Q: What is the target?

A: It is a muconolactone isomerase domain-containing protein from Pseudomonadota, and the binder is a nanobody of 115 residues. All structures and outcomes here are computed, with a model's assessment of the interface standing in for measurement.

Q: The target sequence is: MAHTTSMPATPTTKILAIGTFPPGTDMQLVQSILPTEVRETAQLYLGGAIDQWYSLQDQPGVVFILNMTDVSQAHEMLEELPLGKAHLMTFSLLPIGPLKPLSKLF
The starting nanobody is: EVQLVESGGGLVQAGESLRLSCAASGSIEEFFVQGWYRQPPGKQREGVAAILLEDIIVYAESVKGRFAISKANAKNTVYLQMNSLRPEDTAVYYCKVSGGGKQYWGQGTQVTVSS

Computed backbone of the complex, before any changes:
């Protein structure tokens, strides 16, 4: 008989945001917007909303670790960036937090 | 691991200038961001200025036009020139480098601006 193991809940402390370009996106238009996009993203970083940021390595895109816990607010913030306003970048957001321990082994 | 040590803080009168230095124990150009932050008395730490990707510079609105961030990669040093200082610039100033999933903070240097 299988024994079901539960993990203790941990709080959401950050949001993982993954920004990508849908197939068929006009990448020349993206390039024209990038200087403004990078400056506004840097302002969010300086202001503390972005904790860490990365480029995807196998495709065009970005990963942000955000100092936010409300997914709707985070999505709204990212959609106000130039690539979001232009409907060029699509964001997937995942609430994350401290690692959950394995229940029976801890 | 990189250690950061700030210097150049002190007590000055409003309107005067200070130059802060942040000496790193290793290369700073391998990090995506080099920046300055401050913690005013009784308040949360806030961003002041940053250099990104070696050439993109951003400032907090409250310091734009008065402060200038720069760096010398050969000396592993980040600078903050603070002109036209105001009492509200009083804070502990920290330098930070970050990139590649890592970030390092200095211990801070006190800047006090009297009226």
């Amino acid at each position: 008989m299988a024994h079901t193991t539960s993990m203790p809940a941990t709080p959401t402390t950050k949001i993982l945001a993954i920004g990508t370009f849908p197939p068929g996106t006009d990448m020349q238009l993206v390039q024209s917007i990038l200087p403004t996009e990078v400056r506004e993203t840097a302002q969010l970083y300086l202001g503390g909303a972005i904790d860490q940021w990365y480029s995807l390595q196998d495709q065009p895109g970005v990963v942000f670790i955000l100092n936010m816990t409300d997914v709707s607010q985070a999505h709204e913030m990212l959609e106000e960036l130039p690539l979001g306003k232009a409907h060029l970048m699509t964001f997937s957001l995942l609430p994350i937090g401290p690692l959950k321990p394995l229940s029976k082994l801890f | 691991e990189v250690q950061l040590v700030e210097s150049g803080g002190g007590l000055v009168q409003a309107g005067e200038s200070l130059r802060l230095s942040c000496a790193a124990s290793g290369s700073i150009e391998e990090f995506f961001v080099q920046g300055w932050y401050r913690q005013p008395p009784g308040k949360q730490r806030e961003g002041v200025a940053a250099i990104l990707l070696e050439d993109i510079i951003v400032y907090a609105e409250s310091v734009k036009g008065r402060f200038a961030i720069s760096k010398a990669n050969a000396k592993n040093t980040v600078y903050l020139q603070m002109n036209s200082l105001r009492p509200e610039d009083t804070a502990v100033y920290y330098c930070k480098v970050s990139g590649g999933g890592k970030q390092y903070w200095g211990q801070g240097t006190q800047v006090t601006v009297s009226s």
Where do they meet?

A: The target's site combines helical residues Val38, Arg39, Ala42, Gln43, Tyr45 and Leu46 with strand residues Asp51, Gln52, Trp53 and Tyr54. The nanobody's CDR2 loop lies mainly along the helical part, while CDR1 and CDR3 reach Tyr45 and the strand. Numbering runs sequentially along each chain, without an antibody scheme. Mutations are always in the binder, and each trial is compared with the incumbent, the best design so far.

Q: The first trial puts leucine in place of Val58 and aspartate in place of Tyr59, both in CDR2. What happens?

A: The modelled interface deteriorates sharply. Val58 packs against the target's Ala42, Gln43 and Leu46, and Tyr59 makes a backbone hydrogen bond to Gln43, but the variant has no reliable pose. Either the longer leucine or the new charge could be responsible.

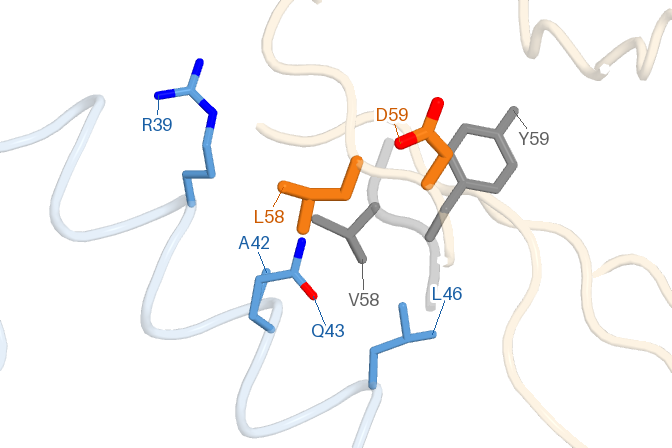
Leu58 and Asp59 near the target's Arg39, Ala42, Gln43 and Leu46, with old side chains gray, new ones orange and target residues blue. Here and below, any dashes link polar atoms that lie close in one sampled model; some don't hold up in repeat predictions, and the text doesn't count them.

Q: What about valine in place of Ile56 in CDR2, with leucine in place of Ser98 in CDR3?

A: Predicted binding is much weaker. The model cannot place this variant with confidence. Valine shortens a side chain resting on the target's Val38, and leucine lacks the hydroxyl suited to Ser98's hydrogen bond with Tyr45.

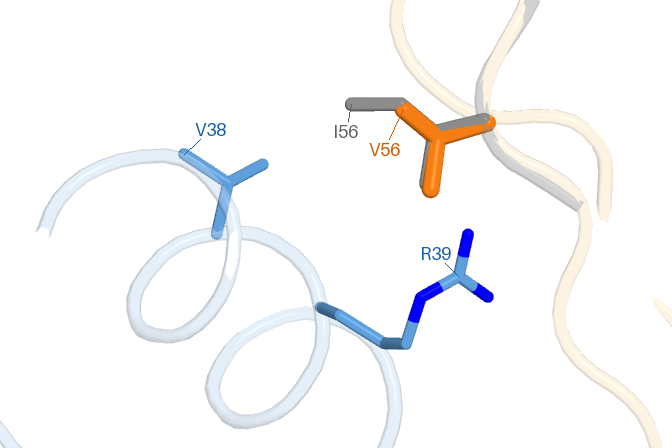
Valine in place of Ile56, overlaid on the incumbent's pose beside the target's Val38 and Arg39.

Q: And tryptophan in place of Phe32 in CDR1, with asparagine in place of Leu52 in CDR2?

A: This pair is predicted to be severely damaging, leaving no dependable docking. Phe32 only grazes the target's Trp53, whereas Leu52 packs against both that ring and Ala42. Polar asparagine probably suits this hydrophobic patch poorly, though the bulky tryptophan may contribute.

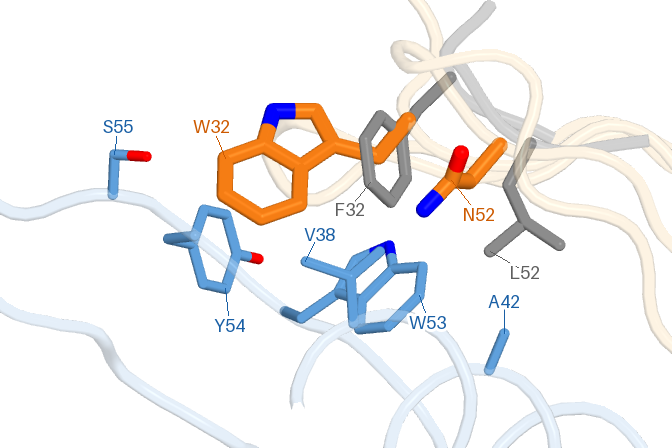
The binder's Trp32 and Asn52 with the target's Val38, Ala42, Trp53, Tyr54 and Ser55.

Q: How does tryptophan in place of Leu52 fare, with aspartate in place of Leu53?

A: The pair is predicted to be tolerated, with no real gain, so the incumbent stays. The tryptophan keeps the contacts with the target's Ala42 and Trp53 and also reaches Tyr45. Aspartate gives up a faint touch on Val38, and the binder's Ile57 loses its backbone hydrogen bond to Arg39. Gains and losses may cancel.

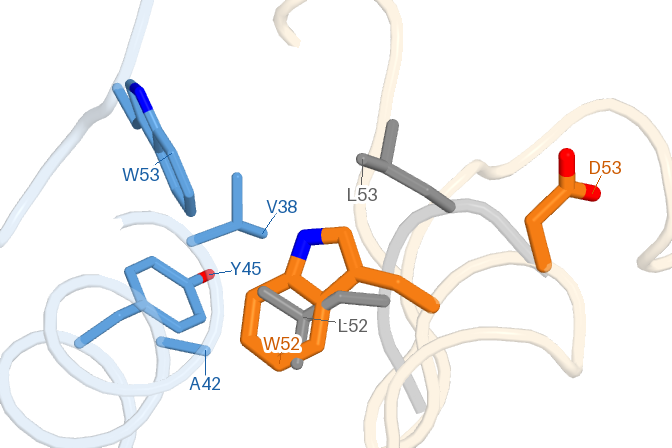
The binder's Trp52 and Asp53 with the target's Val38, Ala42, Tyr45 and Trp53.

Q: What follows from aspartate in place of Ala50 and tyrosine in place of Leu52?

A: The modelled interface deteriorates greatly, and the binder's position becomes uncertain. Ala50 lies at the edge of the target's Leu46, where a charge may be costly. Since the larger tryptophan fits at 52, tyrosine's size is an unlikely cause, although its hydroxyl could matter.

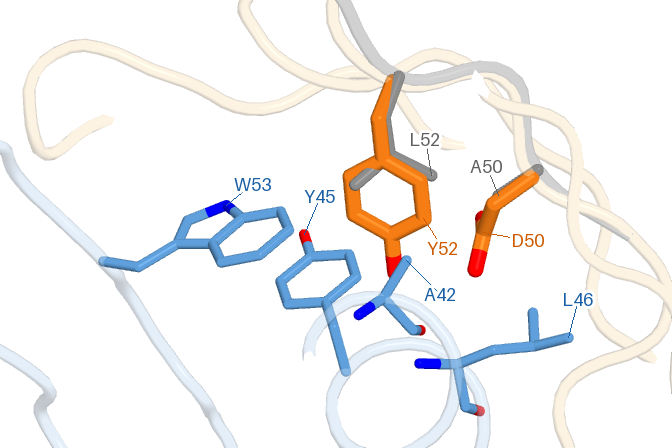
Tyr52 and Asp50, overlaid on the incumbent's pose near the target's Ala42, Tyr45, Leu46 and Trp53.

Q: Suppose threonine goes in place of Val33 in CDR1, and valine in place of Ile57 in CDR2?

A: Predicted binding is far weaker, and no trustworthy pose emerges. Val33 packs on the target's Tyr45 and Trp53, and threonine puts a hydroxyl against those rings. Ile57 bonds to Arg39 through the backbone, which valine shares, so the threonine is the likelier cause.

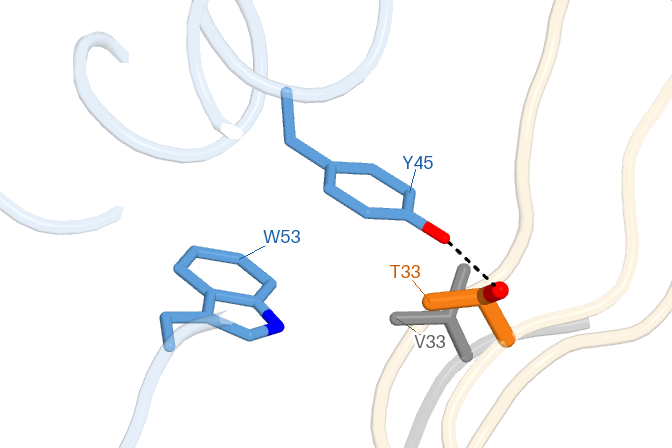
Threonine in place of Val33, beside the target's Tyr45 and Trp53.

Q: What about methionine in place of Tyr59, with tryptophan in place of Lys96 in CDR3?

A: The mutations are predicted to be highly damaging. The incumbent has hydrogen bonds from Tyr59 to the target's Gln43 and from Lys96 to Tyr45, but the variant finds no convincing placement. A rigid indole may fit badly where a flexible lysine sits, though methionine could share the blame.

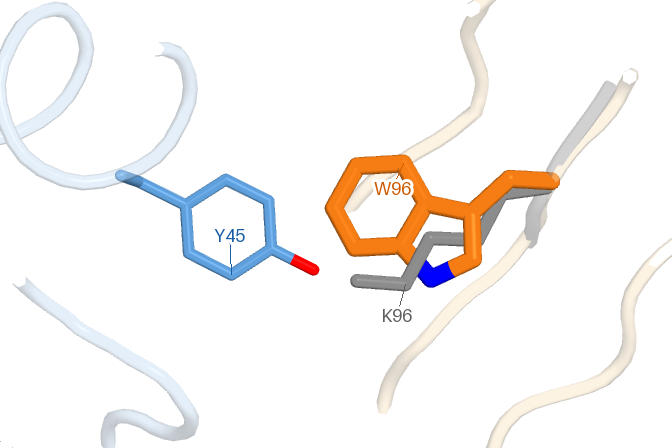
Tryptophan in place of Lys96, overlaid on the incumbent's pose by the target's Tyr45.

Q: And tryptophan in place of Ile57, with asparagine in place of Val58?

A: The modelled interface deteriorates badly, with no settled pose. Asparagine makes a hydrophobic contact with the target's Ala42 and Leu46 polar, while tryptophan adds bulk at the backbone bond to Arg39. Either could unseat CDR2.

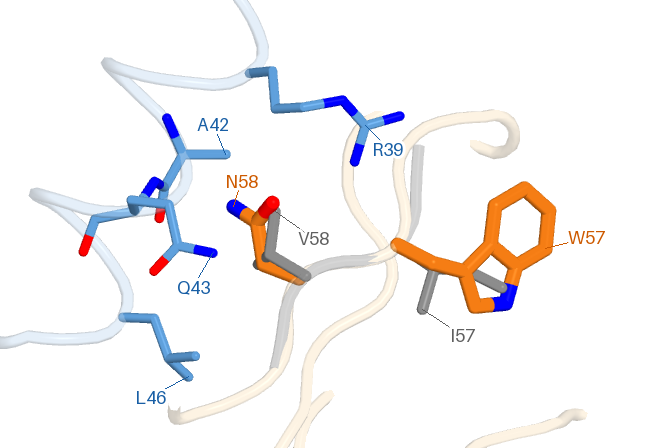
Asn58 and Trp57, overlaid on the incumbent's pose near the target's Arg39, Ala42, Gln43 and Leu46.

Q: How about leucine in place of Phe32 and lysine in place of Ile57?

A: Predicted binding is essentially unchanged, and the incumbent remains. Leucine brushes the target's Trp53 as phenylalanine does, and lysine preserves the backbone hydrogen bond to Arg39. A main-chain bond can survive a very different side chain.

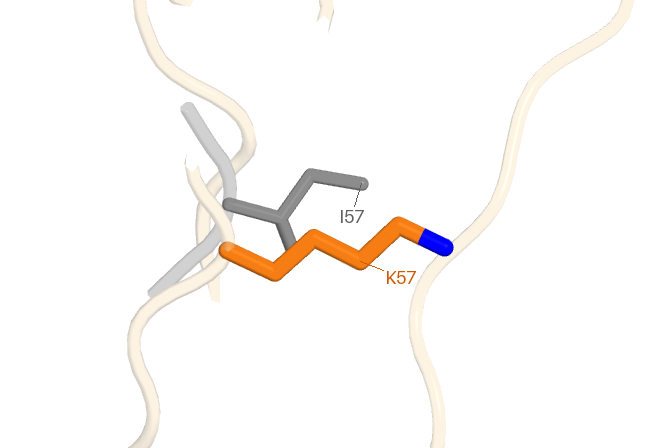
Lysine in place of Ile57, with no target residue close enough to be drawn.

Q: What comes of phenylalanine in place of Leu52, with arginine in place of Gln103 in CDR3?

A: Predicted binding is much stronger, and this becomes the incumbent. Phenylalanine keeps the packing on the target's Ala42 and Trp53 and extends it to Tyr45. Where glutamine scarcely reaches the target's Asp51, the longer, positive arginine forms a salt bridge and a hydrogen bond to its backbone. Both plausibly help, but their shares cannot be separated.

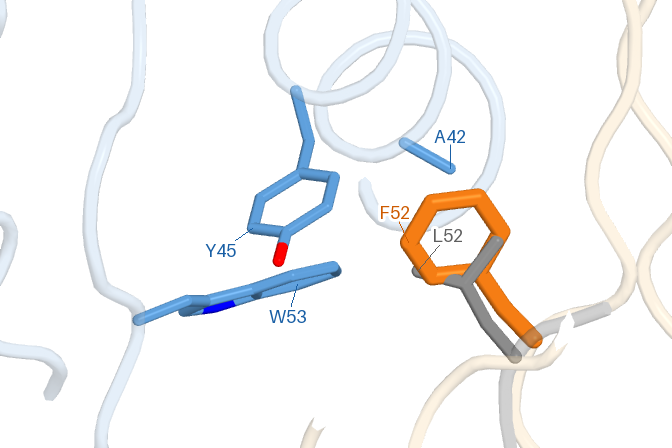
Phenylalanine in place of Leu52, with the target's Ala42, Tyr45 and Trp53.

Q: From there, what about lysine in place of Ile56 and alanine in place of Gly101 in CDR3?

A: The pair is predicted to be very damaging, and the docking becomes unreliable. In this incumbent, Ile56 packs on the target's Val38 and Arg39, while Gly101 only skims Tyr54. Lysine brings a positive charge beside Arg39, and alanine restricts the loop's backbone; either could interfere.

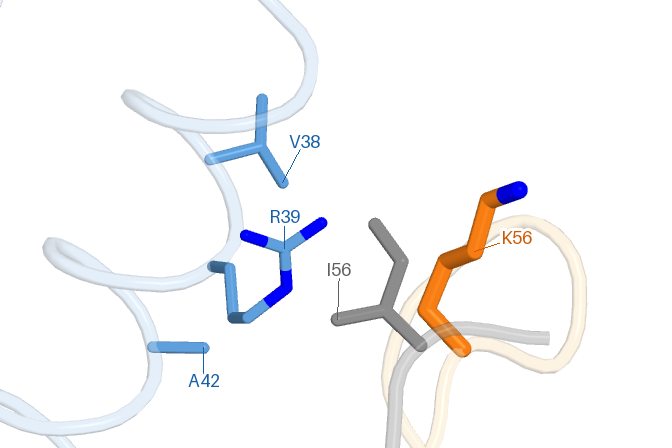
Lysine in place of Ile56, near the target's Val38, Arg39 and Ala42.

Q: And histidine in place of Phe32, with arginine in place of Gly101?

A: Predicted binding is weaker. Phe32 now packs on the target's Trp53, and the more polar histidine keeps no steady contact. Arginine merely grazes the target's Gln52 and Tyr54, apparently offering little in return.

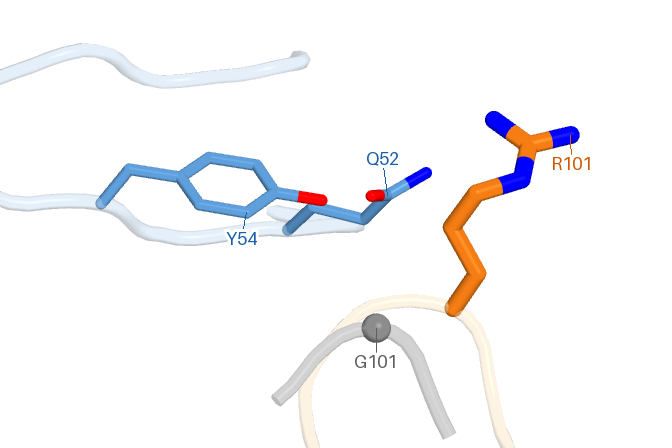
Arginine in place of Gly101, beside the target's Gln52 and Tyr54.

Q: What happens with asparagine in place of Lys96 and lysine in place of Ser98?

A: The modelled interface deteriorates. Both original residues hydrogen-bond to the target's Tyr45. The shorter asparagine loses contact, and the new lysine only packs against the tyrosine. The binder's Arg103 picks up a hydrogen bond to Tyr45, which seemingly does not make up the loss.

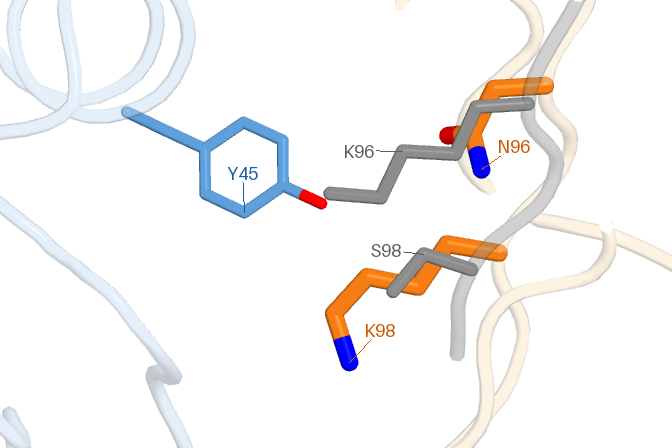
Lys98 and Asn96 with the target's Tyr45.

Q: How do valine in place of Leu53 and leucine in place of Ile56 fare?

A: They are predicted to be advantageous, and both carry forward. Leu56 packs on the target's Val38 and Arg39 as isoleucine does, Val53 drops a marginal contact with Val38, and Lys96 loses its hydrogen bond to Tyr45. These contacts do not explain the gain.

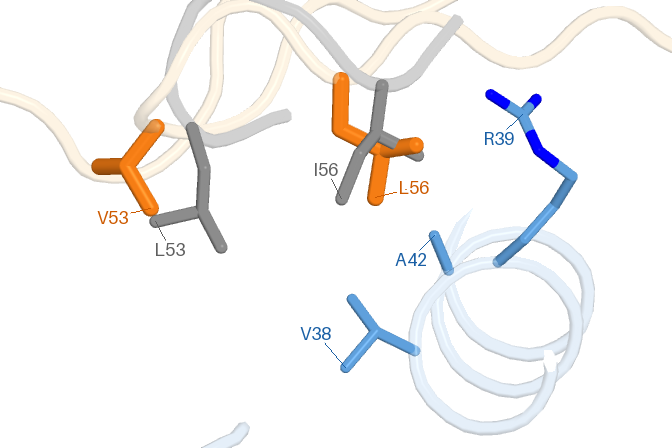
The binder's Leu56 and Val53 near the target's Val38, Arg39 and Ala42.

Q: What about proline in place of Val53, with alanine in place of Gly101?

A: The modelled interface improves, making this the incumbent. Neither valine nor proline at 53 holds a steady contact, and alanine adds only a light touch on the target's Gln52 to that on Tyr54. Both mutations limit backbone freedom and might steady their loops. The result also points to Lys56 as the likelier problem in the earlier trial with Ala101.

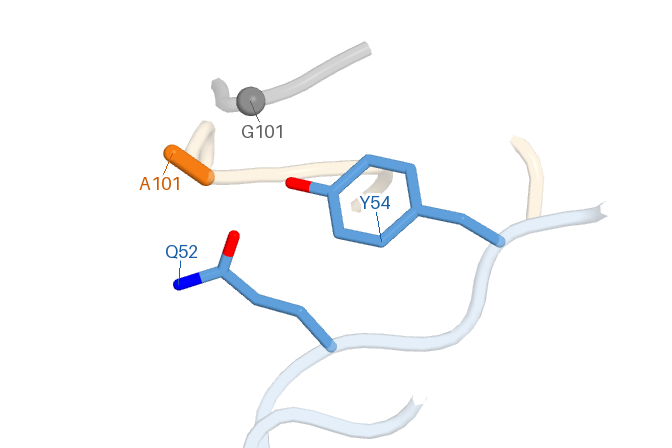
Alanine in place of Gly101, beside the target's Gln52 and Tyr54.

Q: And threonine in place of Val58, with tryptophan in place of Tyr59?

A: Predicted binding is far weaker. Threonine still meets the target's Gln43 and Leu46 but loses Ala42, while tryptophan keeps the backbone bond to Gln43. The binder's framework Tyr37 also loses its packing on Leu46, and Ile57 its bond to Arg39, suggesting a shift along the helical surface.

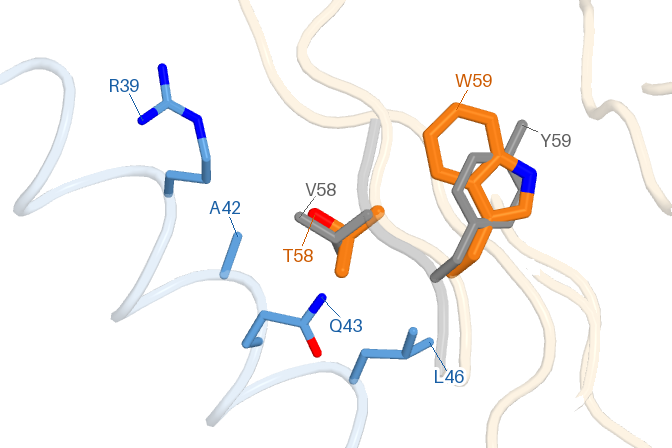
Thr58 and Trp59 with the target's Arg39, Ala42, Gln43 and Leu46.

Q: What follows from serine in place of Phe52 and leucine in place of Ile57?

A: The modelled interface deteriorates steeply, leaving no credible pose. Small, polar serine probably cannot fill the space against the target's Ala42, Tyr45 and Trp53, whereas leucine can in principle keep the backbone bond to Arg39.

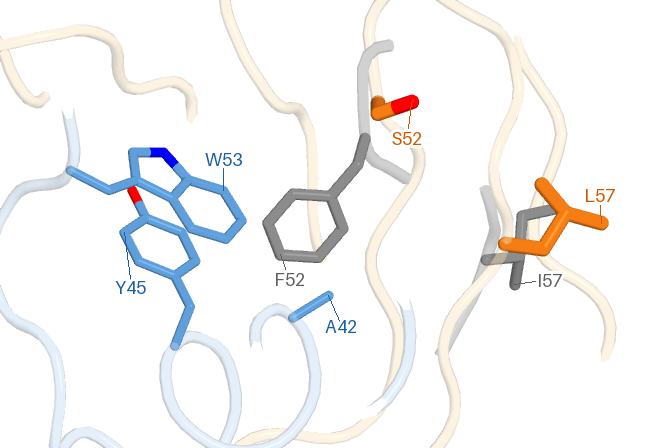
The binder's Ser52 and Leu57 with the target's Ala42, Tyr45 and Trp53.

Q: How about isoleucine in place of Phe52, again with leucine in place of Ile57?

A: This is predicted to be strongly damaging too. A pose survives, and Leu57 keeps the bond to the target's Arg39. Isoleucine packs only on Trp53, losing Ala42 and Tyr45, although the binder's Val33 regains contact with Trp53. The lost packing is the likelier cause, but leucine is never tested alone.

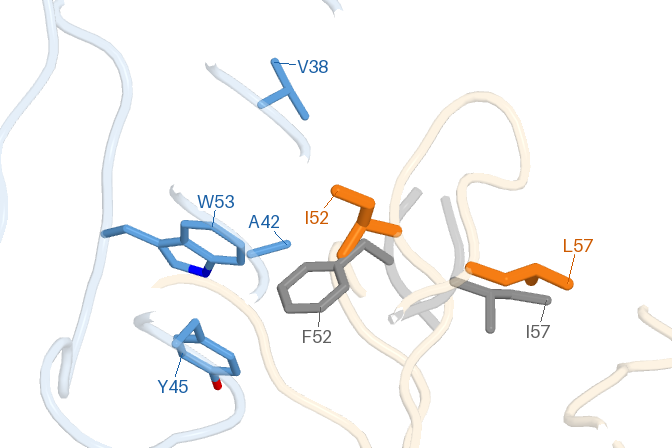
The binder's Ile52 and Leu57 with the target's Val38, Ala42, Tyr45 and Trp53.

Q: Which design is best overall?

A: The one carrying Phe52, Pro53, Leu56, Ala101 and Arg103. Its interface is confidently modelled, and its predicted binding is much stronger than the starting design's.
Its sequence is: EVQLVESGGGLVQAGESLRLSCAASGSIEEFFVQGWYRQPPGKQREGVAAIFPEDLIVYAESVKGRFAISKANAKNTVYLQMNSLRPEDTAVYYCKVSGGAKRYWGQGTQVTVSS

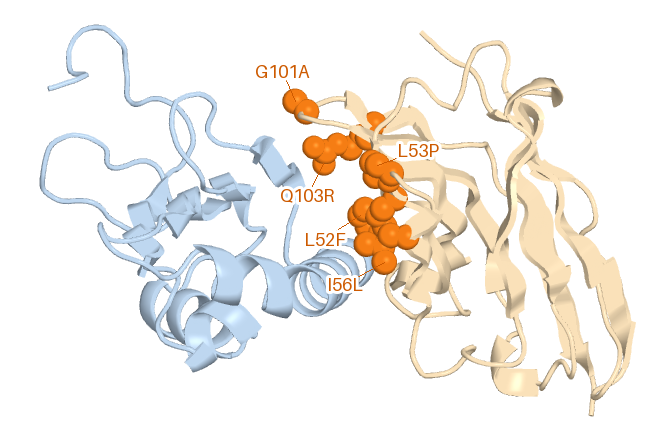
The final complex, with the target pale blue, the binder pale orange and side chains that differ from the start as orange spheres.

Q: What does this target want from a binder?

A: The predictions favor hydrophobic packing with a few well-placed polar bonds, though paired mutations leave individual preferences as inferences. At the center, the binder's Phe52 spans the target's Ala42, Tyr45 and Trp53, flanked by Phe32 on Trp53 and Val33 on Tyr45. Along the helical surface, Leu56 covers Val38 and Arg39, Val58 meets Ala42, Gln43 and Leu46, and Tyr37 also rests on Leu46. Binder positions 57 and 59 supply backbone bonds to Arg39 and Gln43, Ser98 hydrogen-bonds to Tyr45, and positive Arg103 pairs with Asp51. Pro53 and Ala101 are favored together despite little contact.

The predictions disfavor small or polar side chains at binder position 52, polar ones at 32, 33 and 58, and charges at 50 and 56. They also argue for keeping Ser98 and the Val58 and Tyr59 pair, since every variant that alters them fares worse.